How does a binder grip a surface where greasy side chains sit among polar and positively charged ones? It has to cover the hydrocarbon while leaving the polar groups with water or suitable partners. That is the problem at this largely helical site on the response regulatory domain of the serine/threonine-protein kinase RIM15 from Saccharomyces cerevisiae. Every structure and outcome here is computed, and none rests on a binding measurement.

Target sequence: DVLVCEPIPIHRYRVTKDLENLGCTVVSVGAGDELVSRATSGVSFDLIMTALKLPKLGAIDIVQLLKQTNGANSTTPIVAITNYFQEAATSRVFDDVLEKPVKLDELKKLVAKYA

Starting antibody Fv: VH: QVQLPESGPRLVKPSETLSLTCSVSGESISSSIFSWTWIRQHPGKGLEWIGNINPSGSTNYSPSLKTRLTISIDTSKNQFYLRLNSATAADTAVYYCARNFYTYDGGRYYTGALDVWGQGTTVTVSS VL: DIVMTQSPLSLPVTPGEPASISCRSSQSLLSSRGLVYFDWYLQKPGQSPQLLIYLASYRDSGVPDRFSGSGSGTYFTLKISRVEAEDVGVYYCMQSLQHPPTFGQGTKVEIK

This is the structural model for those sequences.
């Protein structure tokens, strides 16, 4: 029950496959508007993973919106996966930050911690 | 684990058709996110992109080979094929099949990130 | 066709030392959406090519972090921070922005 937002198709495919192999049910999207649509649909996810730089809407703004609204995912853990580690970390809106590309061992730890 | 073994005759006579098969295992060839690509490498030379087949069934061919080249797919066998008509000695090479992500960006499709390659098969065109 | 020009074509290396390979494209490889359609491949002796770096700077799965790629526009660099004996082979750059995709001539890396 993981929501993944990743605009780069090879990254989206690989993270999704790794999470599915770890036993997760994955919803994956490629843009910020799709991330918002899925996260505000009334479906509660155990974990949200997102790239920092997204088409249309930035991830930091989206995470702030989700935490300020009183919806199904207002307390859902949100992890950034990004080459812009310092920008994501200093924003203080993410529950964890991982560098791209995400390694399988890191995904295992993340799922164990939050899901 | 995805694997892409190439198969076909190793010796082809001039003027005949060079035909190769790439058998895909560990992944469905009908996936909407992959393109399936042929690359060749002449003896002692570098890599040459030959062509691919996209999820839509459309093909892209190297301009230098376009008039002789057909790439096709059989989803029921999970295979794709290379057919190069009117072979000459200049077609002697190691032939690789490869997989890449079919990326849509800015109204165009792109075919980089050849992340899985076959082991290669040597084809000699000689009398 | 976009011409990809690698330098050097032959690179003798000493294990433990850094190495660098460059590739220049005859046209910019930056797409309208800000992605750079440029890859690096390694062909070890007797093996098929393997993807090292895609989109100029991302390491493929299983590629050691001593490899790094950089560049945008027309000039690209692959760096190996500390060369190991297993890094020998021929390195190829490739562009996939414009049809047809084209490779550089290759850089042969070998132990001194």
């Amino acid at each position: 029950d993981v929501l993944v937002c990743e605009p780069i198709p090879i990254h989206r495919y690989r993270v999704t496959k790794d999470l599915e192999n770890l036993g997760c049910t994955v919803v994956s999207v490629g843009a910020g508007d799709e991330l918002v649509s899925r996260a505000t649909s009334g479906v509660s996810f155990d974990l949200i993973m997102t790239a920092l730089k997204l088409p249309k809407l930035g991830a930091i703004d989206i995470v702030q919106l989700l935490k300020q609204t009183n919806g199904a995912n207002s307390t859902t853990p949100i992890v950034a996966i990004t080459n812009y580690f310092q920008e994501a970390a200093t924003s203080r809106v993410f529950d964890d930050v991982l560098e791209k590309p995400v390694k399988l061992d890191e995904l295992k730890k993340l799922v164990a911690k939050y899901a | 684990q995805v694997q892409l073994p190439e198969s076909g005759p190793r010796l082809v006579k001039p003027s005949e058709t060079l035909s190769l098969t790439c058998s895909v295992s560990g992944e469905s060839i009908s996936s909407s996110i992959f393109s399936w690509t042929w690359i060749r490498q002449h003896p002692g030379k570098g890599l040459e992109w030959i062509g691919n087949i996209n999820p839509s069934g459309s093909t892209n061919y190297s301009p230098s080979l376009k008039t002789r080249l057909t790439i096709s797919i059989d989803t029921s066998k999970n295979q794709f094929y290379l057919r190069l008509n009117s072979a000459t000695a200049a077609d002697t090479a190691v032939y690789y099949c490869a997989r890449n992500f079919y990326t849509y960006d800015g109204g165009r499709y792109y075919t980089g990130a050849l992340d899985v390659w076959g082991q290669g098969t040597t084809v000699t065109v000689s009398s | 066709d976009i011409v990809m020009t690698q330098s050097p074509l032959s690179l003798p290396v000493t294990p433990g030392e850094p190495a660098s390979i460059s590739c220049r494209s005859s046209q910019s490889l930056l797409s309208s959406r800000g992605l750079v359609y440029f890859d690096w491949y390694l062909q070890k002796p007797g093996q098929s090519p393997q993807l090292l770096i895609y989109l100029a700077s991302y390491r493929d799965s299983g590629v050691p972090d001593r490899f790094s790629g950089s560049g945008s526009g027309t000039y690209f660099t692959l760096k190996i921070s500390r060369v190991e004996a297993e890094d020998v082979g021929v390195y190829y750059c490739m562009q996939s922005l414009q049809h047809p995709p084209t490779f550089g001539q290759g850089t042969k890396v070998e132990i001194k």

H: and L: mark the binder's heavy and light chains, and target residues have no prefix. Numbering is sequential along each chain.

## Trial 1: H:F34L

Problem: What happens when H:F34L replaces an aromatic ring in CDR-H1 with leucine?

Solution: The prediction comes out about level, and the edit is not kept. H:F34 rests against Y13, whereas leucine only grazes it, so full ring contact here appears dispensable.

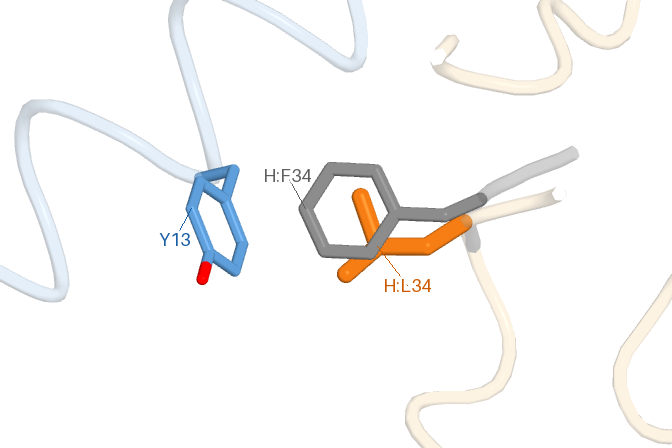
H:F34L beside Y13, with the old side chain gray, the new one orange and the target residue blue. Only one of the repeated predictions is pictured each time, with dashes for its possible hydrogen bonds; the text goes by what most predictions agree on, which may be fewer bonds.

## Trial 2: H:E27D, H:F34L, L:Y58L

Problem: How does H:F34L fare alongside H:E27D in CDR-H1 and L:Y58L in CDR-L2?

Solution: The trio comes out far behind in the prediction and is dropped. Beforehand, H:E27 brushes Y13 and K17, H:F34 meets Y13, and L:Y58 lies against I8, H11, N83 and K100, hydrogen bonding to N83. The variant cannot be placed reliably. Losing the tyrosine is a plausible cause, but this trial does not isolate it.

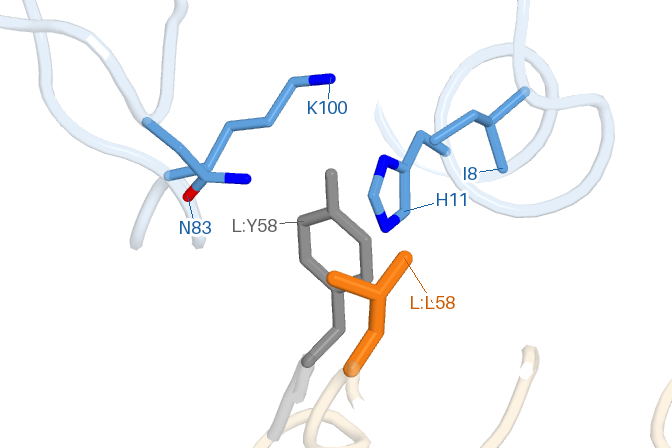
L:Y58L with target residues I8, H11, N83 and K100.

## Trial 3: L:Y54Q

Problem: What does L:Y54Q do in the light-chain framework?

Solution: It puts the variant far behind the working design, so tyrosine stays. L:Y54 presses against I10 and H11 and hydrogen bonds to H11; with glutamine, no dependable binding arrangement emerges. Glutamine can also hydrogen bond, which suggests that the ring's shape and reach matter.

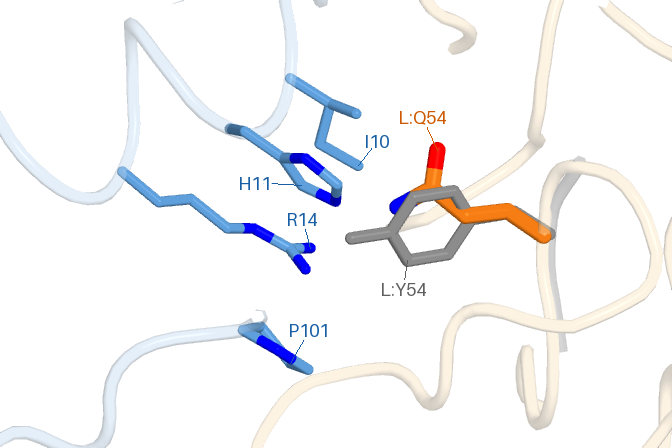
L:Y54Q laid onto the earlier design's pose, with I10, H11, R14 and P101.

## Trial 4: L:D60G

Problem: How does the design respond to L:D60G in CDR-L2?

Solution: It falls behind in the prediction, and aspartate is retained. L:D60 forms a salt bridge with R14, while the glycine variant's placement is uncertain. Removing a negative partner for that arginine probably explains the setback.

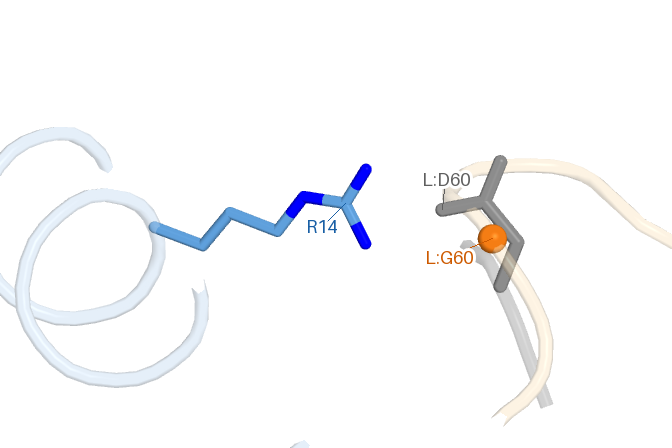
L:D60G with target residue R14.

## Trial 5: H:G112Y

Problem: What follows when H:G112Y puts a large side chain into CDR-H3?

Solution: The variant comes out ahead and becomes the working design. Glycine has no lasting contact with the target, but tyrosine settles against I10. Covering more of this hydrophobic side chain is the likely benefit.

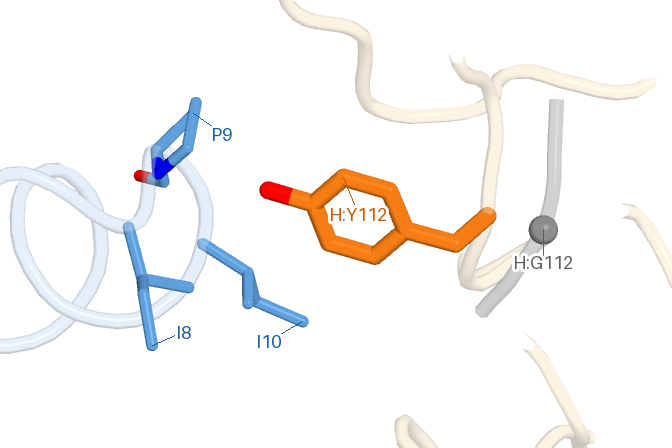
H:G112Y with target residues I8, P9 and I10.

## Trial 6: L:Y58L

Problem: What does L:Y58L do as a single edit to the new working design?

Solution: The prediction places it behind, and it is discarded. Tyrosine contacts H11 and N83 and hydrogen bonds to N83, whereas leucine just skims H11. Being shorter and lacking a hydroxyl, leucine seems ill suited to this polar patch.

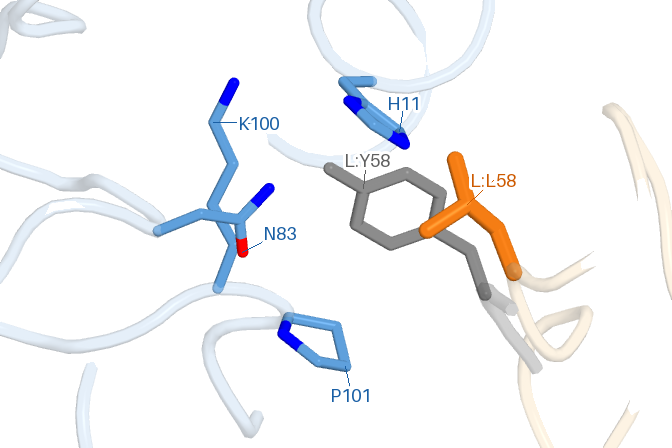
L:Y58L with target residues H11, N83, K100 and P101.

## Trial 7: H:I33F, H:T103N, L:H99Y

Problem: How do H:I33F in CDR-H1, H:T103N in CDR-H3 and L:H99Y in CDR-L3 fare together?

Solution: They come out ahead in the prediction, and all three carry forward. Where H:I33 meets only Y13, phenylalanine spans P9, R12 and Y13. H:N103 lies against P9 as threonine does, and neither L:H99 nor its replacement holds a target contact. H:E27 also closes in on Y13. The broader ring is an appealing explanation, though no edit can be credited alone.

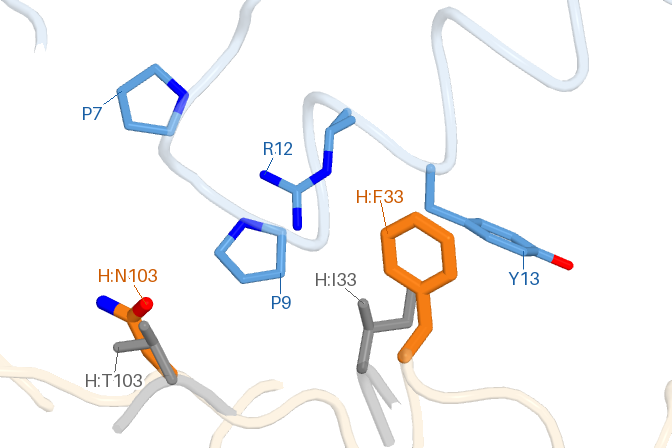
H:I33F and H:T103N with P7, P9, R12 and Y13.

## Trial 8: L:F38L

Problem: What is the effect of L:F38L in CDR-L1?

Solution: The result is roughly a tie, and the working design stands. Neither side chain engages the target steadily. Elsewhere, H:E27 loses its packing against Y13 at no evident cost.

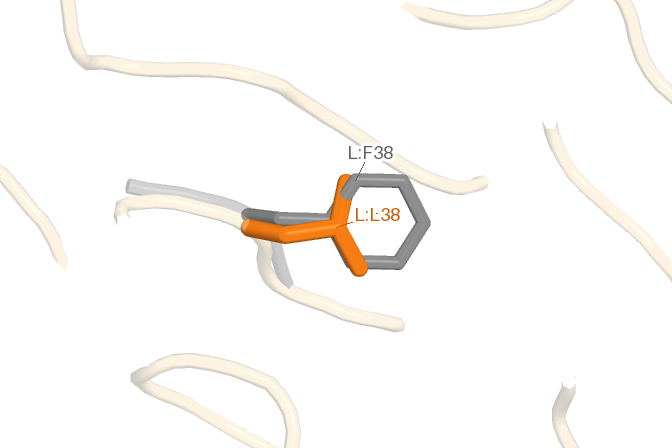
L:F38L, with no target residue close enough to draw.

## Trial 9: H:S31N, L:L35I, L:V36T

Problem: What comes of combining H:S31N in CDR-H1 with L:L35I and L:V36T in CDR-L1?

Solution: The prediction hardly moves, and none is adopted. H:N31 gains a faint touch on Y13, L:I35 loses leucine's faint touch on I8, and L:T36, like valine, has no stable contact. H:E27 again eases away from Y13. These marginal contacts seem to count for little, or to offset one another.

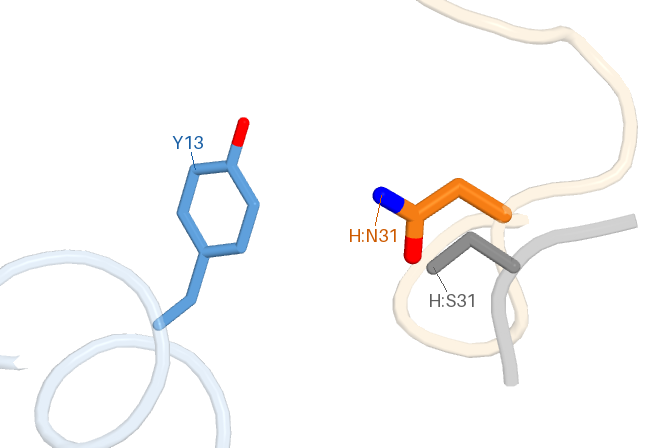
H:S31N with target residue Y13.

## Trial 10: L:R59L

Problem: What happens when L:R59L removes a positive charge from CDR-L2?

Solution: The variant finishes about even and is set aside. Although both neighbours in the chain contact the target, neither arginine nor leucine does so consistently here.

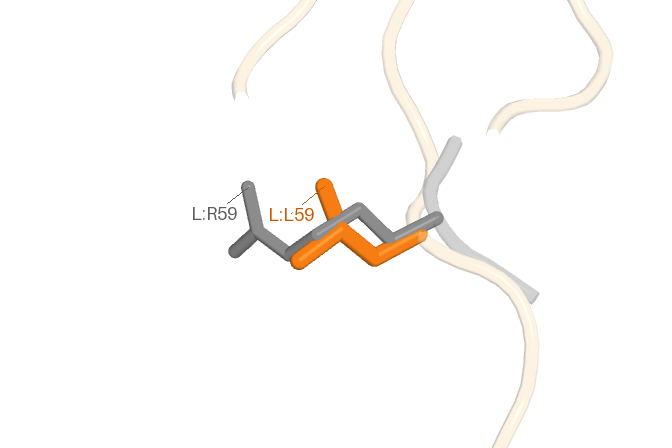
L:R59L, with no target residue within drawing range.

## Trial 11: H:F34Y

Problem: How does adding a hydroxyl through H:F34Y affect the design?

Solution: It lands far behind in the prediction, so phenylalanine remains. H:F34 sits against Y13, but the tyrosine variant has no trustworthy pose. Since leucine is tolerated in trial 1, the trouble may be the hydroxyl's extra length or polarity.

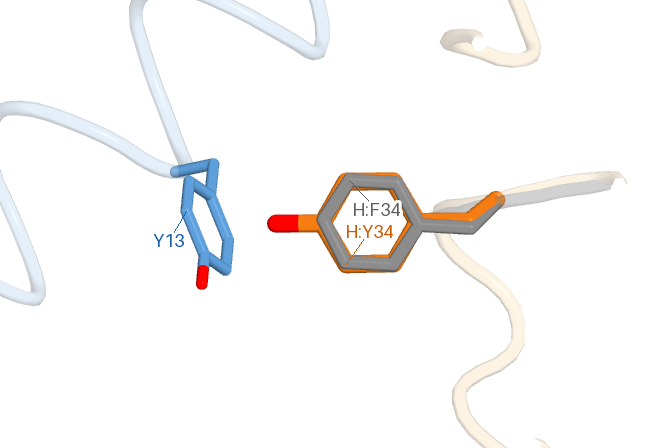
H:F34Y laid onto the earlier design's pose, with Y13.

## Trial 12: H:E27W

Problem: What results when H:E27W trades an acid for an aromatic side chain in CDR-H1?

Solution: This edit comes out far behind and is not kept. In the working design, H:E27 touches Y13 and hydrogen bonds to it; with tryptophan, the complex cannot be modelled with confidence. The bulky indole cannot accept a hydrogen bond as a carboxylate does, and it may also crowd the site.

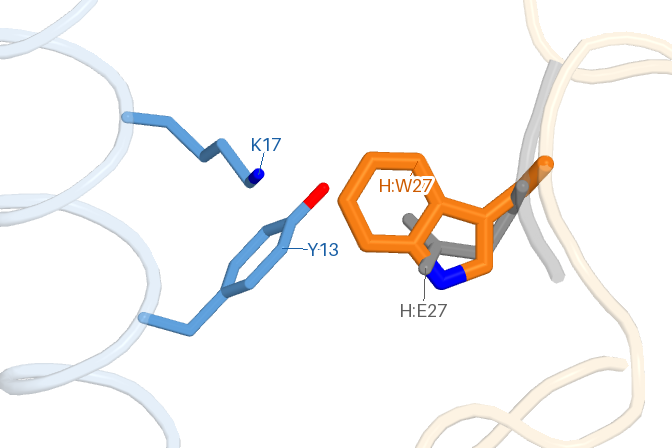
H:E27W with target residues Y13 and K17.

## Trial 13: H:Y109E, L:R59L, L:P101V

Problem: How does L:R59L fare with H:Y109E in CDR-H3 and L:P101V in CDR-L3?

Solution: Together they move ahead in the prediction and enter the working design. None of these positions has a steady target contact before or after. Elsewhere, L:Y58 gains packing against the target's P101, and H:R99 no longer sits close to the similarly charged R14. Reduced repulsion and a snugger fit may therefore help indirectly. L:R59L alone is neutral in trial 10, but the individual contributions here remain unresolved.

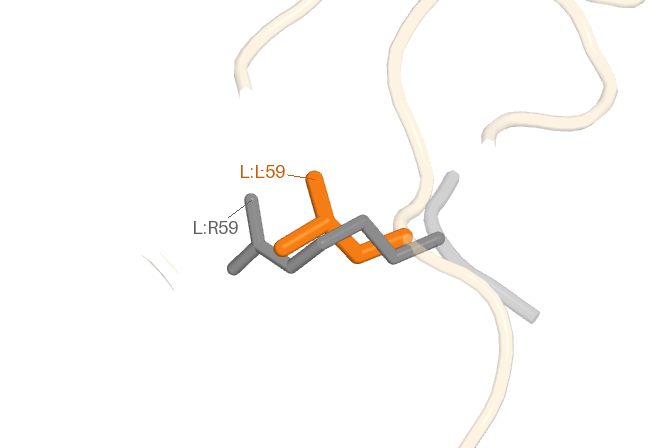
L:R59L, with no target residue near enough to show.

## Trial 14: H:G106E

Problem: What does a negative charge from H:G106E do in CDR-H3?

Solution: It leaves the prediction essentially unchanged, and glycine stays. Neither residue keeps contact with the target, so the acid apparently finds no partner among the site's positive charges.

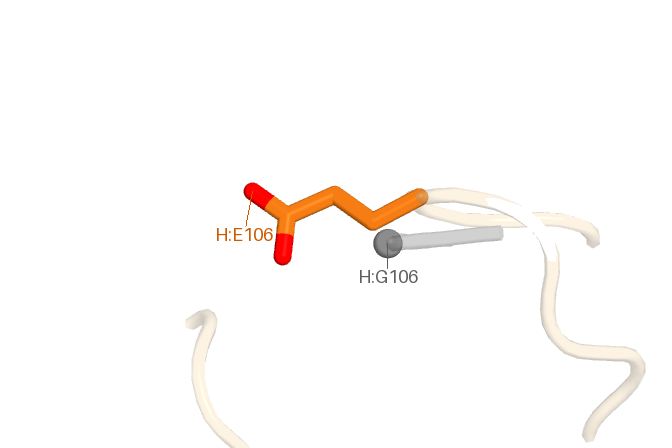
H:G106E, with no target residue close enough to draw.

## Trial 15: L:S96G

Problem: What happens when L:S96G removes a small side chain from CDR-L3?

Solution: The two designs run about level, and the edit is left out. That fits a position where neither serine nor glycine has a persistent target contact.

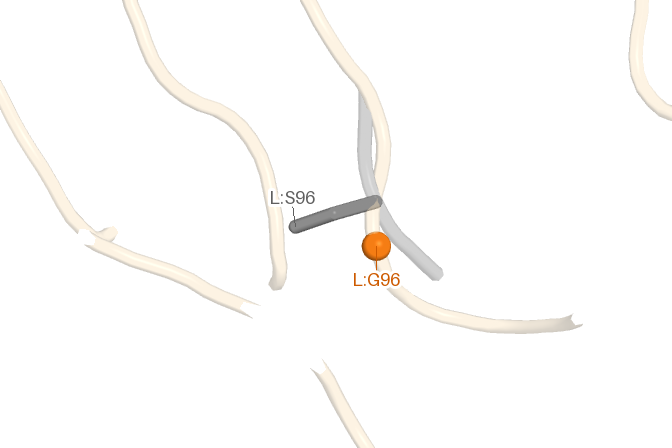
L:S96G, with no target residue within drawing range.

## What the target wants

The best design overall comes from trial 13 and is far ahead of the start in the prediction, with a confidently modelled interface. It carries H:I33F, H:T103N, H:Y109E, H:G112Y, L:R59L, L:H99Y and L:P101V.

Final sequence: VH: QVQLPESGPRLVKPSETLSLTCSVSGESISSSFFSWTWIRQHPGKGLEWIGNINPSGSTNYSPSLKTRLTISIDTSKNQFYLRLNSATAADTAVYYCARNFYNYDGGREYTYALDVWGQGTTVTVSS VL: DIVMTQSPLSLPVTPGEPASISCRSSQSLLSSRGLVYFDWYLQKPGQSPQLLIYLASYLDSGVPDRFSGSGSGTYFTLKISRVEAEDVGVYYCMQSLQYPVTFGQGTKVEIK

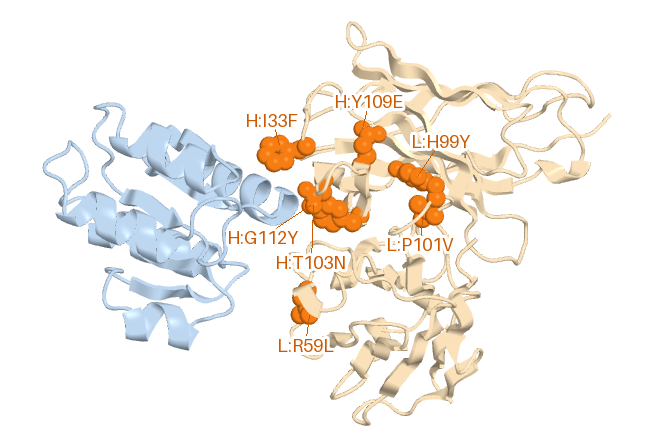
The final complex, with the target pale blue, the binder pale orange and side chains that differ from the start as orange spheres.

The predictions favor aromatic cover over the helix running from P9 to R14. H:F33 spans P9, R12 and Y13, H:F34 meets Y13, and H:F101 bridges I10 and Y13. H:N103 and L:L35 add contacts with P9 and I8, respectively.

Tyrosine is favored where packing and hydrogen bonding go together. H:Y112 covers I10 and bonds to its backbone, L:Y54 covers I10 and H11 and bonds to H11, and L:Y58 lies against H11, K100 and P101 while bonding to N83. Acids complete the interface: H:D115 and L:D60 form salt bridges with R14, and H:E27 hydrogen bonds to Y13.

The predictions argue against shrinking L:Y54 or L:Y58, removing the acid at L:D60, adding a hydroxyl to H:F34 or replacing H:E27 with tryptophan. More tentatively, they favor keeping the binder's positive charges away from R14.